# Replacements in a nanobody against NifZ

The surface this nanobody covered on the bacterial nitrogen fixation protein NifZ combined an exposed strand, a helical patch rich in aromatic side chains, and an acidic loop.

Target sequence: MKYPDGQEVKLGDRVKLGQDDGGVVLCSIDTGEYSDEHSEAQWGYLKKGVMIDFPKYGLIHFEEPDPDLQLIARK

Starting nanobody: EVQLVESGGGVVQPGGSLRLSCAASGFTGSFDAMYWYRQAAGIERELIASIDSGGSTYYVDSVKGRFTISRDNSENTMYLQMNSLRAEDTGLYYCTASTYFGGRRRFFIADKYWGQGTLVTVSS

Predicted structure:
């Protein structure tokens, strides 16, 4: 999965969706990038996409590339 | 604001049965999927069962064959029929849901969406 600017979505990215700029990428099912807290056993059944946690919107699975999703910062 | 309320817990003997219910308030749309989690003392909540809007189910191995998840989409209500209960099933049981819109699946698992849970105690 890629941002509108062509960069690949990566674990730990800080992202913006609309007015919420506090999103954090928890895992990428597309690339098999998981963490101890967000594992393949937990989220792999979704088959594709990325999981992002937003302070305002909560946990969102993006199944497809989303034109409104923007990278703000990478660690 | 979406609130999910669990009920139906209680004290039962090993081998007993309970039926849990999950009802939504503050939400008038249709959920994509609904989920049961449980939390034993000192452990994080774990997903134990899910059911999607088409009735497809998932169970973790430890409850498969003993628990049956079902839902009533017209009322956004979900049930968990628990049979052959064991001491290991003791814990707080929580429900939650997700919505799907425009390629996004939103999960109601932030701290503000979790209810109080319903306590299941399996002991002689």
């Amino acid at each position: 999965m890629k941002y509108p600017d062509g960069q690949e979505v990566k674990l730990g990215d800080r992202v913006k969706l609309g007015q919420d700029d506090g999103g954090v990428v928890l895992c990428s099912i597309d690339t098999g990038e998981y963490s101890d807290e967000h594992s393949e056993a937990q989220w792999g059944y979704l088959k594709k996409g990325v999981m992002i946690d937003f302070p305002k919107y909560g946990l969102i699975h993006f199944e497809e590339p989303d034109p409104d999703l923007q990278l703000i910062a990478r660690k | 604001e979406v609130q999910l309320v669990e009920s139906g817990g209680g004290v039962v003997q090993p081998g007993g049965s309970l039926r849990l219910s999950c009802a939504a308030s503050g939400f008038t749309g249709s959920f994509d999927a609904m989920y049961w989690y449980r939390q034993a003392a000192g452990i994080e909540r774990e997903l134990i069962a899910s059911i999607d809007s088409g009735g497809s189910t998932y169970y973790v191995d430890s409850v498969k064959g003993r628990f049956t998840i079902s839902r009533d989409n017209s009322e956004n209500t979900m049930y968990l029929q628990m049979n052959s209960l064991r001491a290991e099933d003791t814990g707080l049981y929580y429900c939650t849901a997700s919505t799907y819109f425009g390629g996004r699946r939103r999960f109601f698992i932030a701290d503000k969406y979790w209810g109080q849970g319903t306590l299941v105690t399996v002991s002689s």

Every binding verdict here rested on computed assessments of predicted structures, and nothing was measured. Numbering is sequential along each chain, without an antibody scheme, and residues belong to the binder unless marked as the target's.

Initially, CDR3 made the main contacts, with Arg105 and Phe107 pairing their backbones with the target strand. Each trial modified the best design so far, called the incumbent.

## Trial 1: p.Tyr35Ile, p.Arg104Tyr and p.Phe107Met

Tyr35 in CDR1 grazed target Tyr45. Arg104 lay against target Leu17, Ile60 and Phe62 and formed a salt bridge with target Asp66, while Phe107 contacted target Trp43, Met51 and Leu59. Predicted binding strength for this variant seemed lower than for the incumbent.

No reliable pose emerged. Losing a charge pair or aromatic packing could have hurt, but the three effects were inseparable.

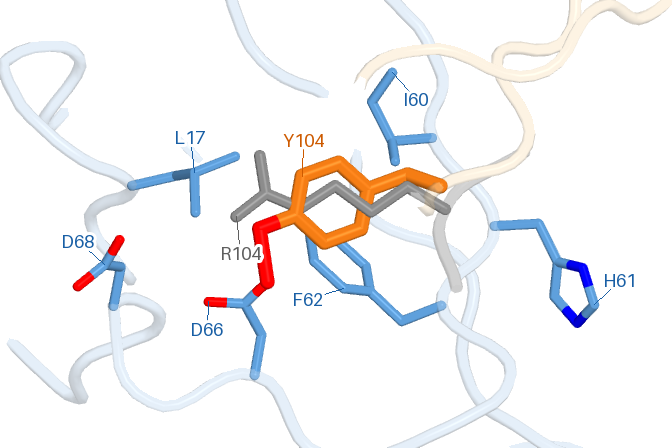
The p.Arg104Tyr site, with the old side chain gray, the new one orange, and target residues including Ile60, Phe62 and Asp66 blue. Here and below, any dashes link polar atoms that lie close in one sampled model; a bond that most other predictions lack is treated as absent in the text.

## Trial 2: p.Ser98Thr

Ser98 in CDR3 had no consistent target contact. Computed scoring of p.Ser98Thr against the target placed it below the incumbent.

The variant could not be positioned with confidence, and the contacts did not explain why an extra methyl group mattered.

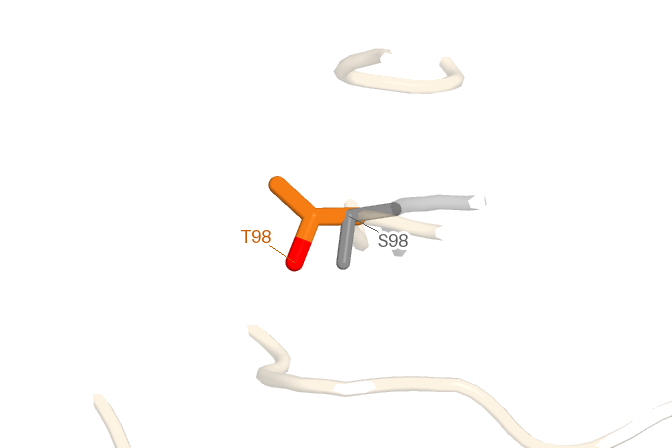
The p.Ser98Thr site, with no target residue near enough to draw.

## Trial 3: p.Phe107Ser

Phe107 rested against target Trp43, Met51 and Leu59, sharing a backbone hydrogen bond with the last. After p.Phe107Ser, the binder was predicted to show a large loss in affinity relative to the incumbent.

Its placement became uncertain. Serine can make the same backbone bond, so the likely problem was removing a large ring from a hydrophobic patch.

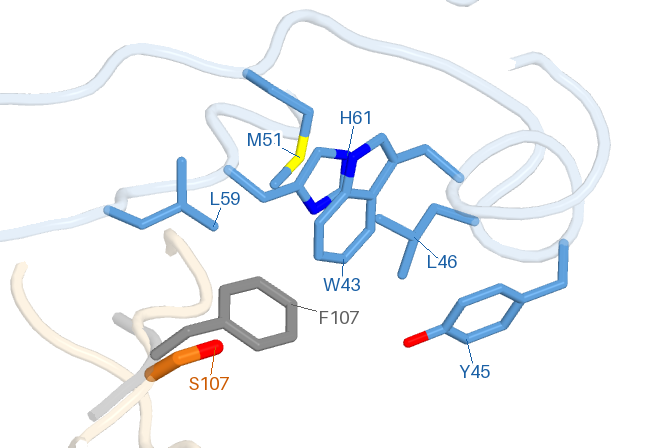
The p.Phe107Ser variant laid onto the earlier pose, near target Trp43, Met51 and Leu59.

## Trial 4: p.Gly102Asp

Gly102 in CDR3 made no lasting contact with NifZ. Our model estimated that p.Gly102Asp did not appreciably change binding.

Aspartate found no partner either, suggesting that the loop had room for it away from the interface. The starting design remained the incumbent.

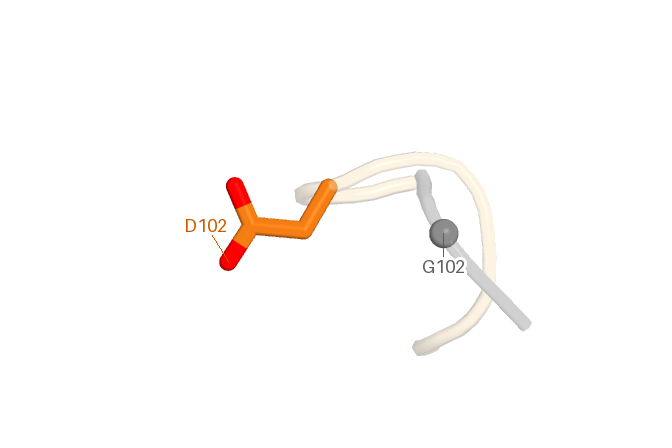
The p.Gly102Asp site, with no target residue within drawing range.

## Trial 5: p.Tyr100Phe, p.Arg106Val and p.Phe107Gly

Tyr100 hydrogen-bonded to target Glu63, Arg106 contacted target Tyr57 and Ile60, and Phe107 covered the hydrophobic patch. Seemingly, this variant's modelled affinity was far lower than the incumbent's.

There was no dependable pose. Removing the Phe107 ring might have sufficed, given trial 3, although a hydroxyl and an arginine disappeared too.

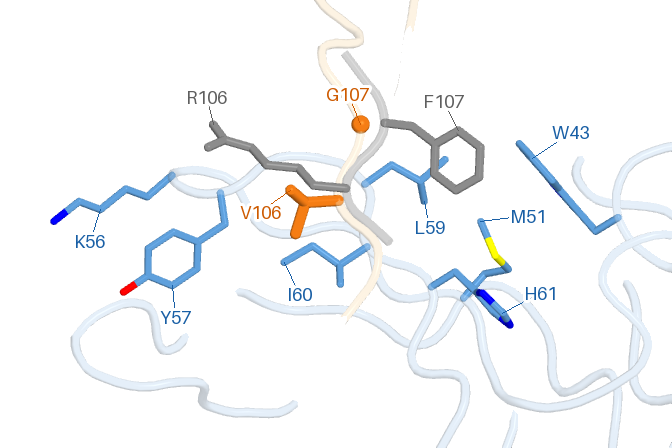
The p.Phe107Gly and p.Arg106Val replacements on the earlier pose, near target Trp43, Met51, Tyr57 and Ile60.

## Trial 6: p.Arg106Trp

Arg106 leaned on target Tyr57 and Ile60 and hydrogen-bonded to that tyrosine's backbone. Predicted binding strength for the p.Arg106Trp variant seemed far higher than for the incumbent, which it replaced.

Trp106 kept both packing partners without the hydrogen bond, and framework Glu46 gained contact with target Ala41. A broad, rigid indole plausibly covered these hydrophobic side chains better in this version of the loop.

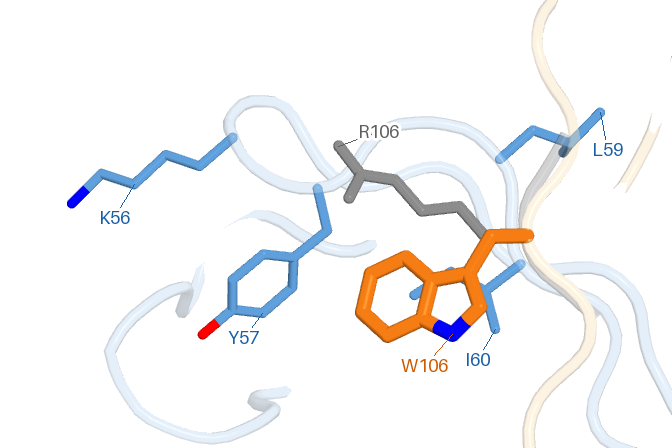
The p.Arg106Trp site beside target Tyr57, Leu59 and Ile60.

## Trial 7: p.Tyr35Ile

In the new incumbent, Tyr35 packed against target Tyr45. Computed scoring of p.Tyr35Ile placed it far below that design.

No trustworthy pose was found. Isoleucine is hydrophobic but short and branched, and probably could not reproduce the contact between two rings.

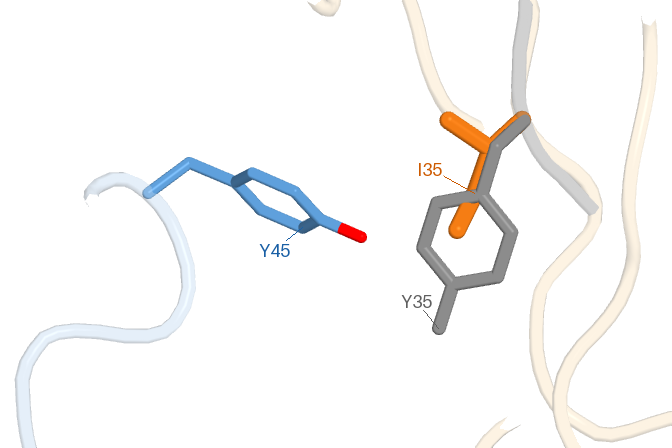
The p.Tyr35Ile variant laid onto the earlier pose beside target Tyr45.

## Trial 8: p.Phe101Ile, p.Trp106Arg and p.Ala110Pro

Within CDR3, Phe101 and Ala110 lacked stable target contacts, while Trp106 covered target Tyr57 and Ile60. After these replacements, the binder was predicted to show a gain in affinity over the incumbent, and all three were carried forward.

Ile101 and Pro110 also lacked stable contacts, and the restored Arg106 only brushed target Tyr57, Leu59 and Ile60. However, Gly103 gained a backbone hydrogen bond with target Glu63, and Ile109 reached target Trp43. Proline restricts the backbone and may have favored a useful loop shape, but no replacement could be credited alone.

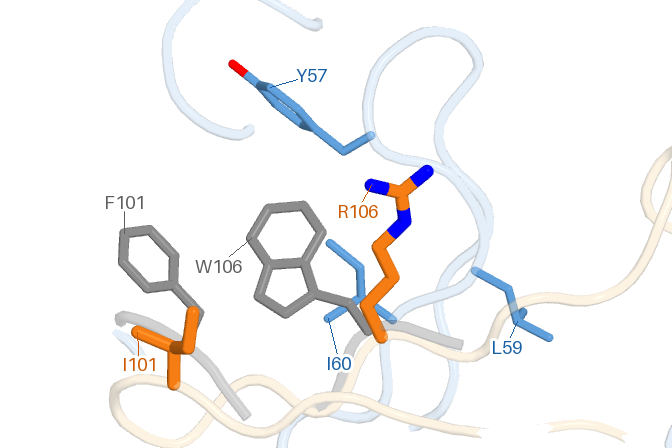
The p.Trp106Arg and p.Phe101Ile sites, with target Tyr57, Leu59 and Ile60.

## Trial 9: p.Arg105Thr

Arg105 held target His61 through packing, backbone pairing and another hydrogen bond. Our model estimated that p.Arg105Thr greatly diminished binding.

The variant had no well-defined pose. Threonine generally suits strands, but it probably lacked the reach for arginine's side-chain interactions.

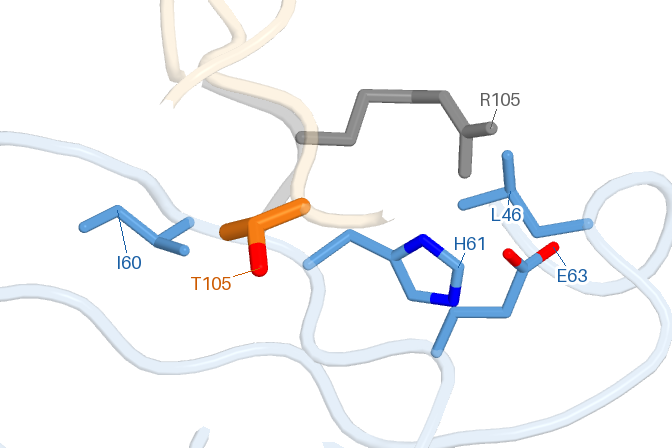
The p.Arg105Thr variant on the earlier pose, near target Leu46, His61 and Glu63.

## Trial 10: p.Asp111Asn

Asp111 in CDR3 had no regular partner on NifZ. Seemingly, the p.Asp111Asn variant's computed affinity was much lower than the incumbent's.

Asn111 touched target Gly58, and the binder shifted. Among other changes, the backbone bond to target Glu63 passed from Gly103 to Arg104. Framework Tyr37 left target Tyr45 for the backbone of target Gln42, to which Arg45 lost its hydrogen bond. The aspartate's charge may have helped organize the loop from within.

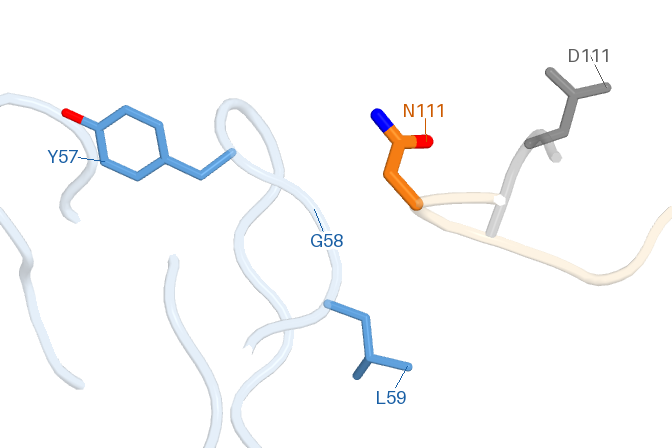
The p.Asp111Asn site with the old binder laid onto the new pose, near target Tyr57, Gly58 and Leu59.

## Trial 11: p.Tyr35Trp

Tyr35 still sat against target Tyr45. Predicted binding strength for the p.Tyr35Trp variant seemed far lower than for the incumbent.

Trp35 retained that contact, but Arg45 and Trp114 lost interactions with target Gln42, and Ile109 left target Trp43. The larger ring perhaps crowded the fit against the helix. Together with the isoleucine result, this suggested a need for tyrosine's size and shape.

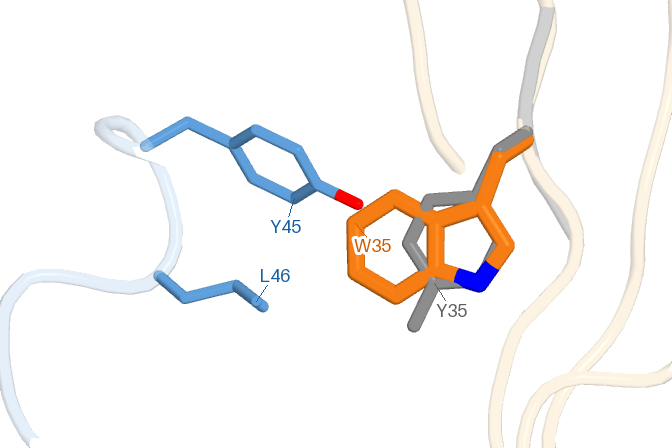
The p.Tyr35Trp site beside target Tyr45 and Leu46.

## Trial 12: p.Phe107Asn

Phe107 now nestled among target Trp43, Leu46 and Met51, still pairing with the backbone of target Leu59. Computed scoring of p.Phe107Asn placed it far below the incumbent.

No convincing pose resulted. Like serine, the polar asparagine was presumably a poor substitute for a ring among nonpolar neighbors.

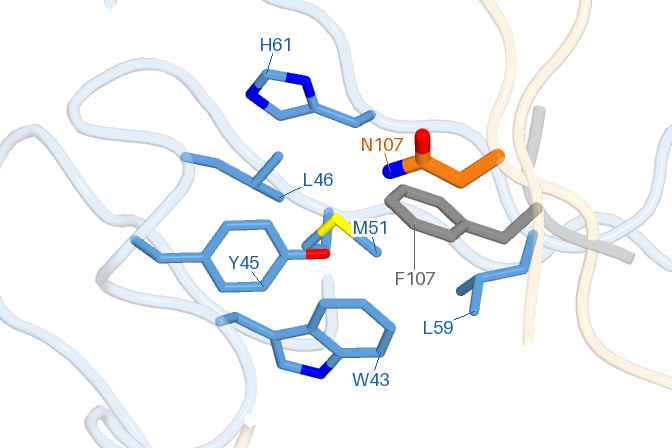
The p.Phe107Asn variant on the earlier pose, near target Trp43, Leu46 and Met51.

## Trial 13: p.Arg105Lys

Arg105 lay along target His61 and hydrogen-bonded to it. After p.Arg105Lys, the binder was expected to show a steep loss in affinity relative to the incumbent.

The pose was uncertain despite the conserved charge. This position probably depended on arginine's flat guanidinium group, which can stack and donate hydrogen bonds in ways that lysine cannot.

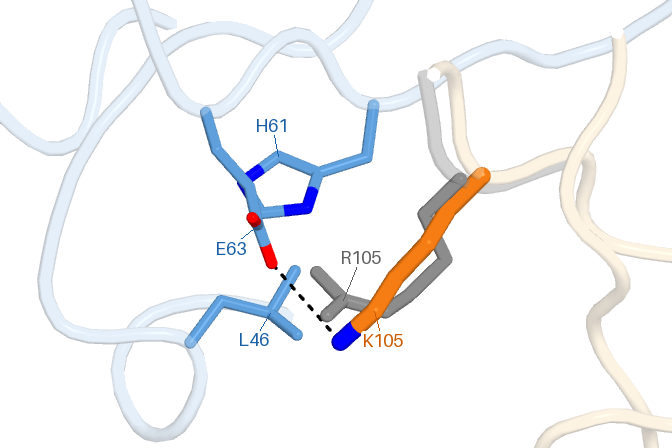
The p.Arg105Lys site beside target Leu46, His61 and Glu63.

## Trial 14: p.Tyr100His

Tyr100 both touched and hydrogen-bonded to target Glu63. Our model estimated that p.Tyr100His sharply diminished binding.

His100 made no persistent contact, and the pose moved. Hydrogen bonds from Gly103 to target Glu63 and from Arg45 to target Gln42 disappeared, as did Arg105's packing against target His61. Histidine was probably too short to reach the glutamate.

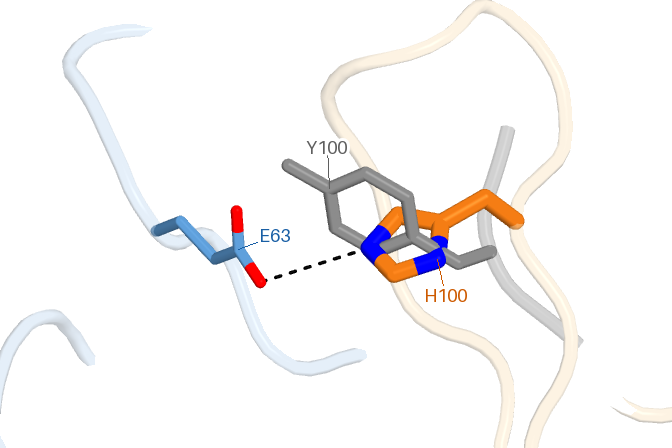
The p.Tyr100His site beside target Glu63.

## Trial 15: p.Arg106Thr, p.Phe107Val and p.Lys112Ala

Arg106 skimmed target Tyr57, Leu59 and Ile60, Phe107 occupied the hydrophobic patch, and Lys112 in CDR3 formed a salt bridge with target Asp53. Seemingly, this variant's predicted affinity was far lower than the incumbent's.

It could not be placed reliably. Earlier trials made the loss of Phe107 the main suspect, without clearing the other replacements.

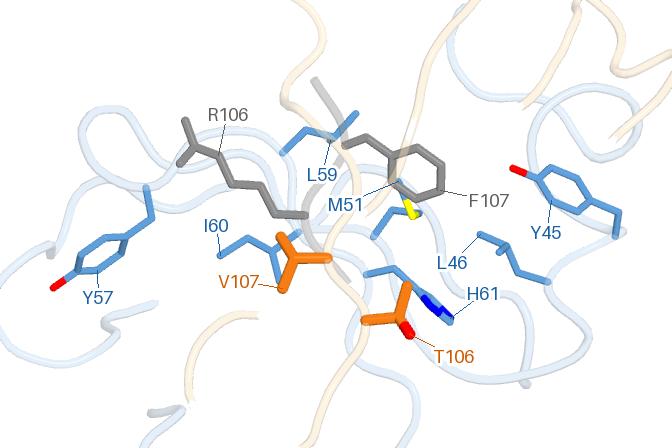
The p.Phe107Val and p.Arg106Thr replacements on the earlier pose, near target Met51, Tyr57 and Ile60.

## Trial 16: p.Ile109Gly

Ile109 in CDR3 contacted target Trp43. Predicted binding strength for the p.Ile109Gly variant seemed higher than for the incumbent, so it was carried forward.

Gly109 had no steady partner, but Pro110 now met target Trp43 and Arg106 settled against target Ile60. Meanwhile, Glu44 lost a hydrogen bond to target Ser39, and Trp114 left target Trp43. Glycine's small size and backbone freedom may have let its neighbors fit more closely.

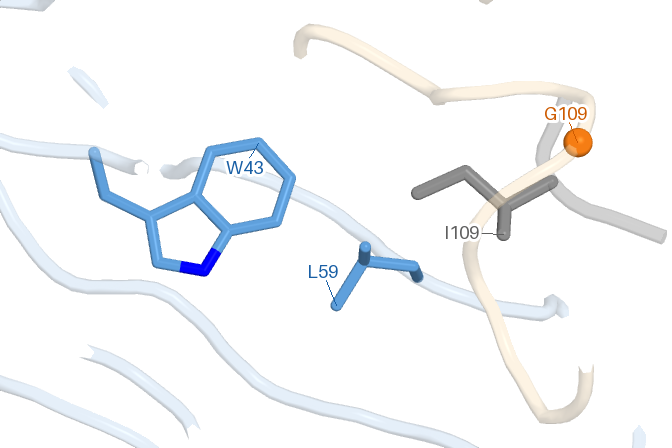
The p.Ile109Gly site beside target Trp43 and Leu59.

## Trial 17: p.Tyr58Asn, p.Ser98Thr and p.Pro110Ala

Neither Tyr58 in CDR2 nor Ser98 consistently touched NifZ, whereas Pro110 contacted target Trp43 and Leu59. Computed scoring placed this combination about level with the incumbent, which was retained.

Asn58 and Thr98 found no partners. Ala110 kept only target Trp43, which Tyr37 and Trp114 also reached, while Tyr37 left target Gln42 and Arg106 left target Ile60. These exchanges may have balanced out. Threonine at 98, unfavorable in trial 2, was apparently tolerated in this setting.

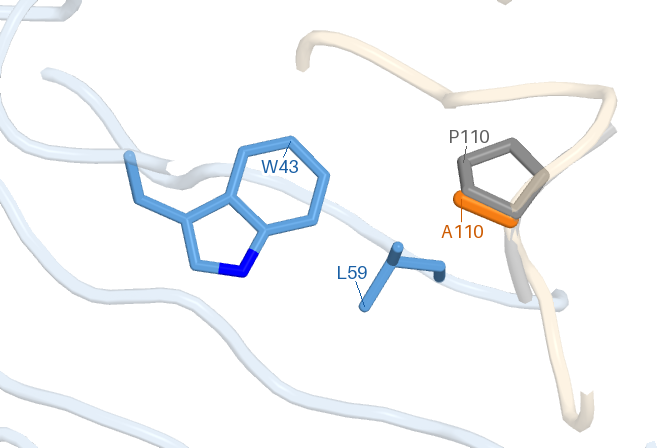
The p.Pro110Ala site beside target Trp43 and Leu59.

## Trial 18: p.Lys112Ser

By now, Lys112 only grazed target Asp53. After p.Lys112Ser, the binder was predicted to show approximate parity in affinity with the incumbent, and the replacement was not kept.

Ser112 made no stable contact, and Trp114 took over from Pro110 against target Trp43. The marginal lysine contact had probably contributed little.

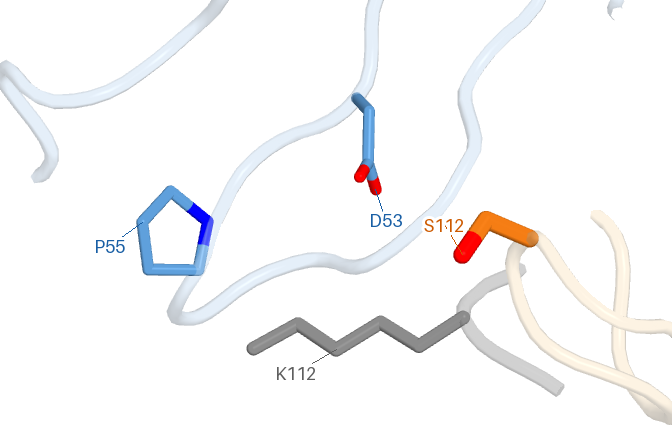
The p.Lys112Ser site beside target Asp53 and Pro55.

## Trial 19: p.Arg105Phe

Besides holding target His61, Arg105 now contacted target Leu46 and formed a salt bridge with target Glu63. Our model estimated that p.Arg105Phe strongly diminished binding.

Phe105 kept only the backbone bond, and both Tyr100 and Gly103 lost their hydrogen bonds to target Glu63. New contacts from Glu44 to target Ser39 and from Phe107 to target His61 apparently could not compensate. A flat side chain without arginine's polar groups seemed insufficient.

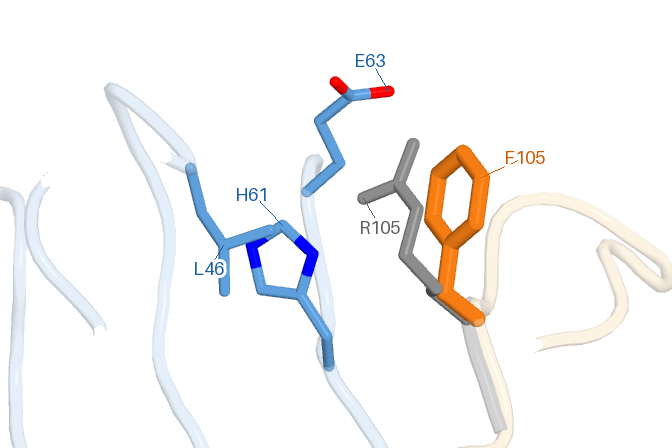
The p.Arg105Phe site beside target Leu46, His61 and Glu63.

## The resulting design and what the predictions favored

Best design overall, from trial 16: EVQLVESGGGVVQPGGSLRLSCAASGFTGSFDAMYWYRQAAGIERELIASIDSGGSTYYVDSVKGRFTISRDNSENTMYLQMNSLRAEDTGLYYCTASTYIGGRRRFFGPDKYWGQGTLVTVSS

It differed from the start by p.Phe101Ile, p.Ile109Gly and p.Ala110Pro. Its predicted binding was far better, and its interface was modelled with confidence.

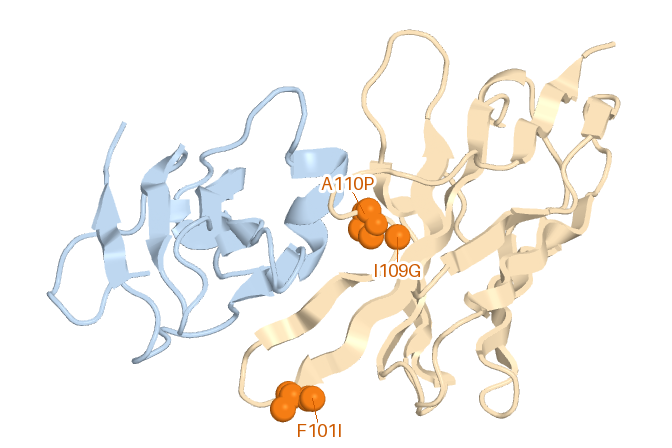
The whole final complex, with the target pale blue, the binder pale orange and side chains differing from the start as orange spheres.

The predictions favored a CDR3 that paired its backbone with target Leu59, His61 and Glu63. The clearest side-chain preferences were for a hydrophobic ring at 107, among target Trp43, Leu46, Met51 and Leu59, and for arginine at 105, against target His61 and Glu63. Tyrosine was preferred at 100, apparently for its reach to that glutamate. Arg104 formed salt bridges with target Asp66 and Asp68, though it was never replaced alone.

At the target's helical patch, tyrosine suited position 35 better than isoleucine or tryptophan. Framework Tyr37, Glu44 through Leu47, and Trp114 completed that contact, but their preferences went untested.

The predictions argued against small or polar residues at 107, against threonine, phenylalanine or even lysine at 105, and against exchanging Asp111 for asparagine despite its lack of target contacts. Positions 102 and 112 tolerated the single replacements tried, and tryptophan at 106 helped in the starting loop without being essential later. Overall, they favored preserving the aromatic and arginine anchors while adjusting the loop around them, as with glycine at 109.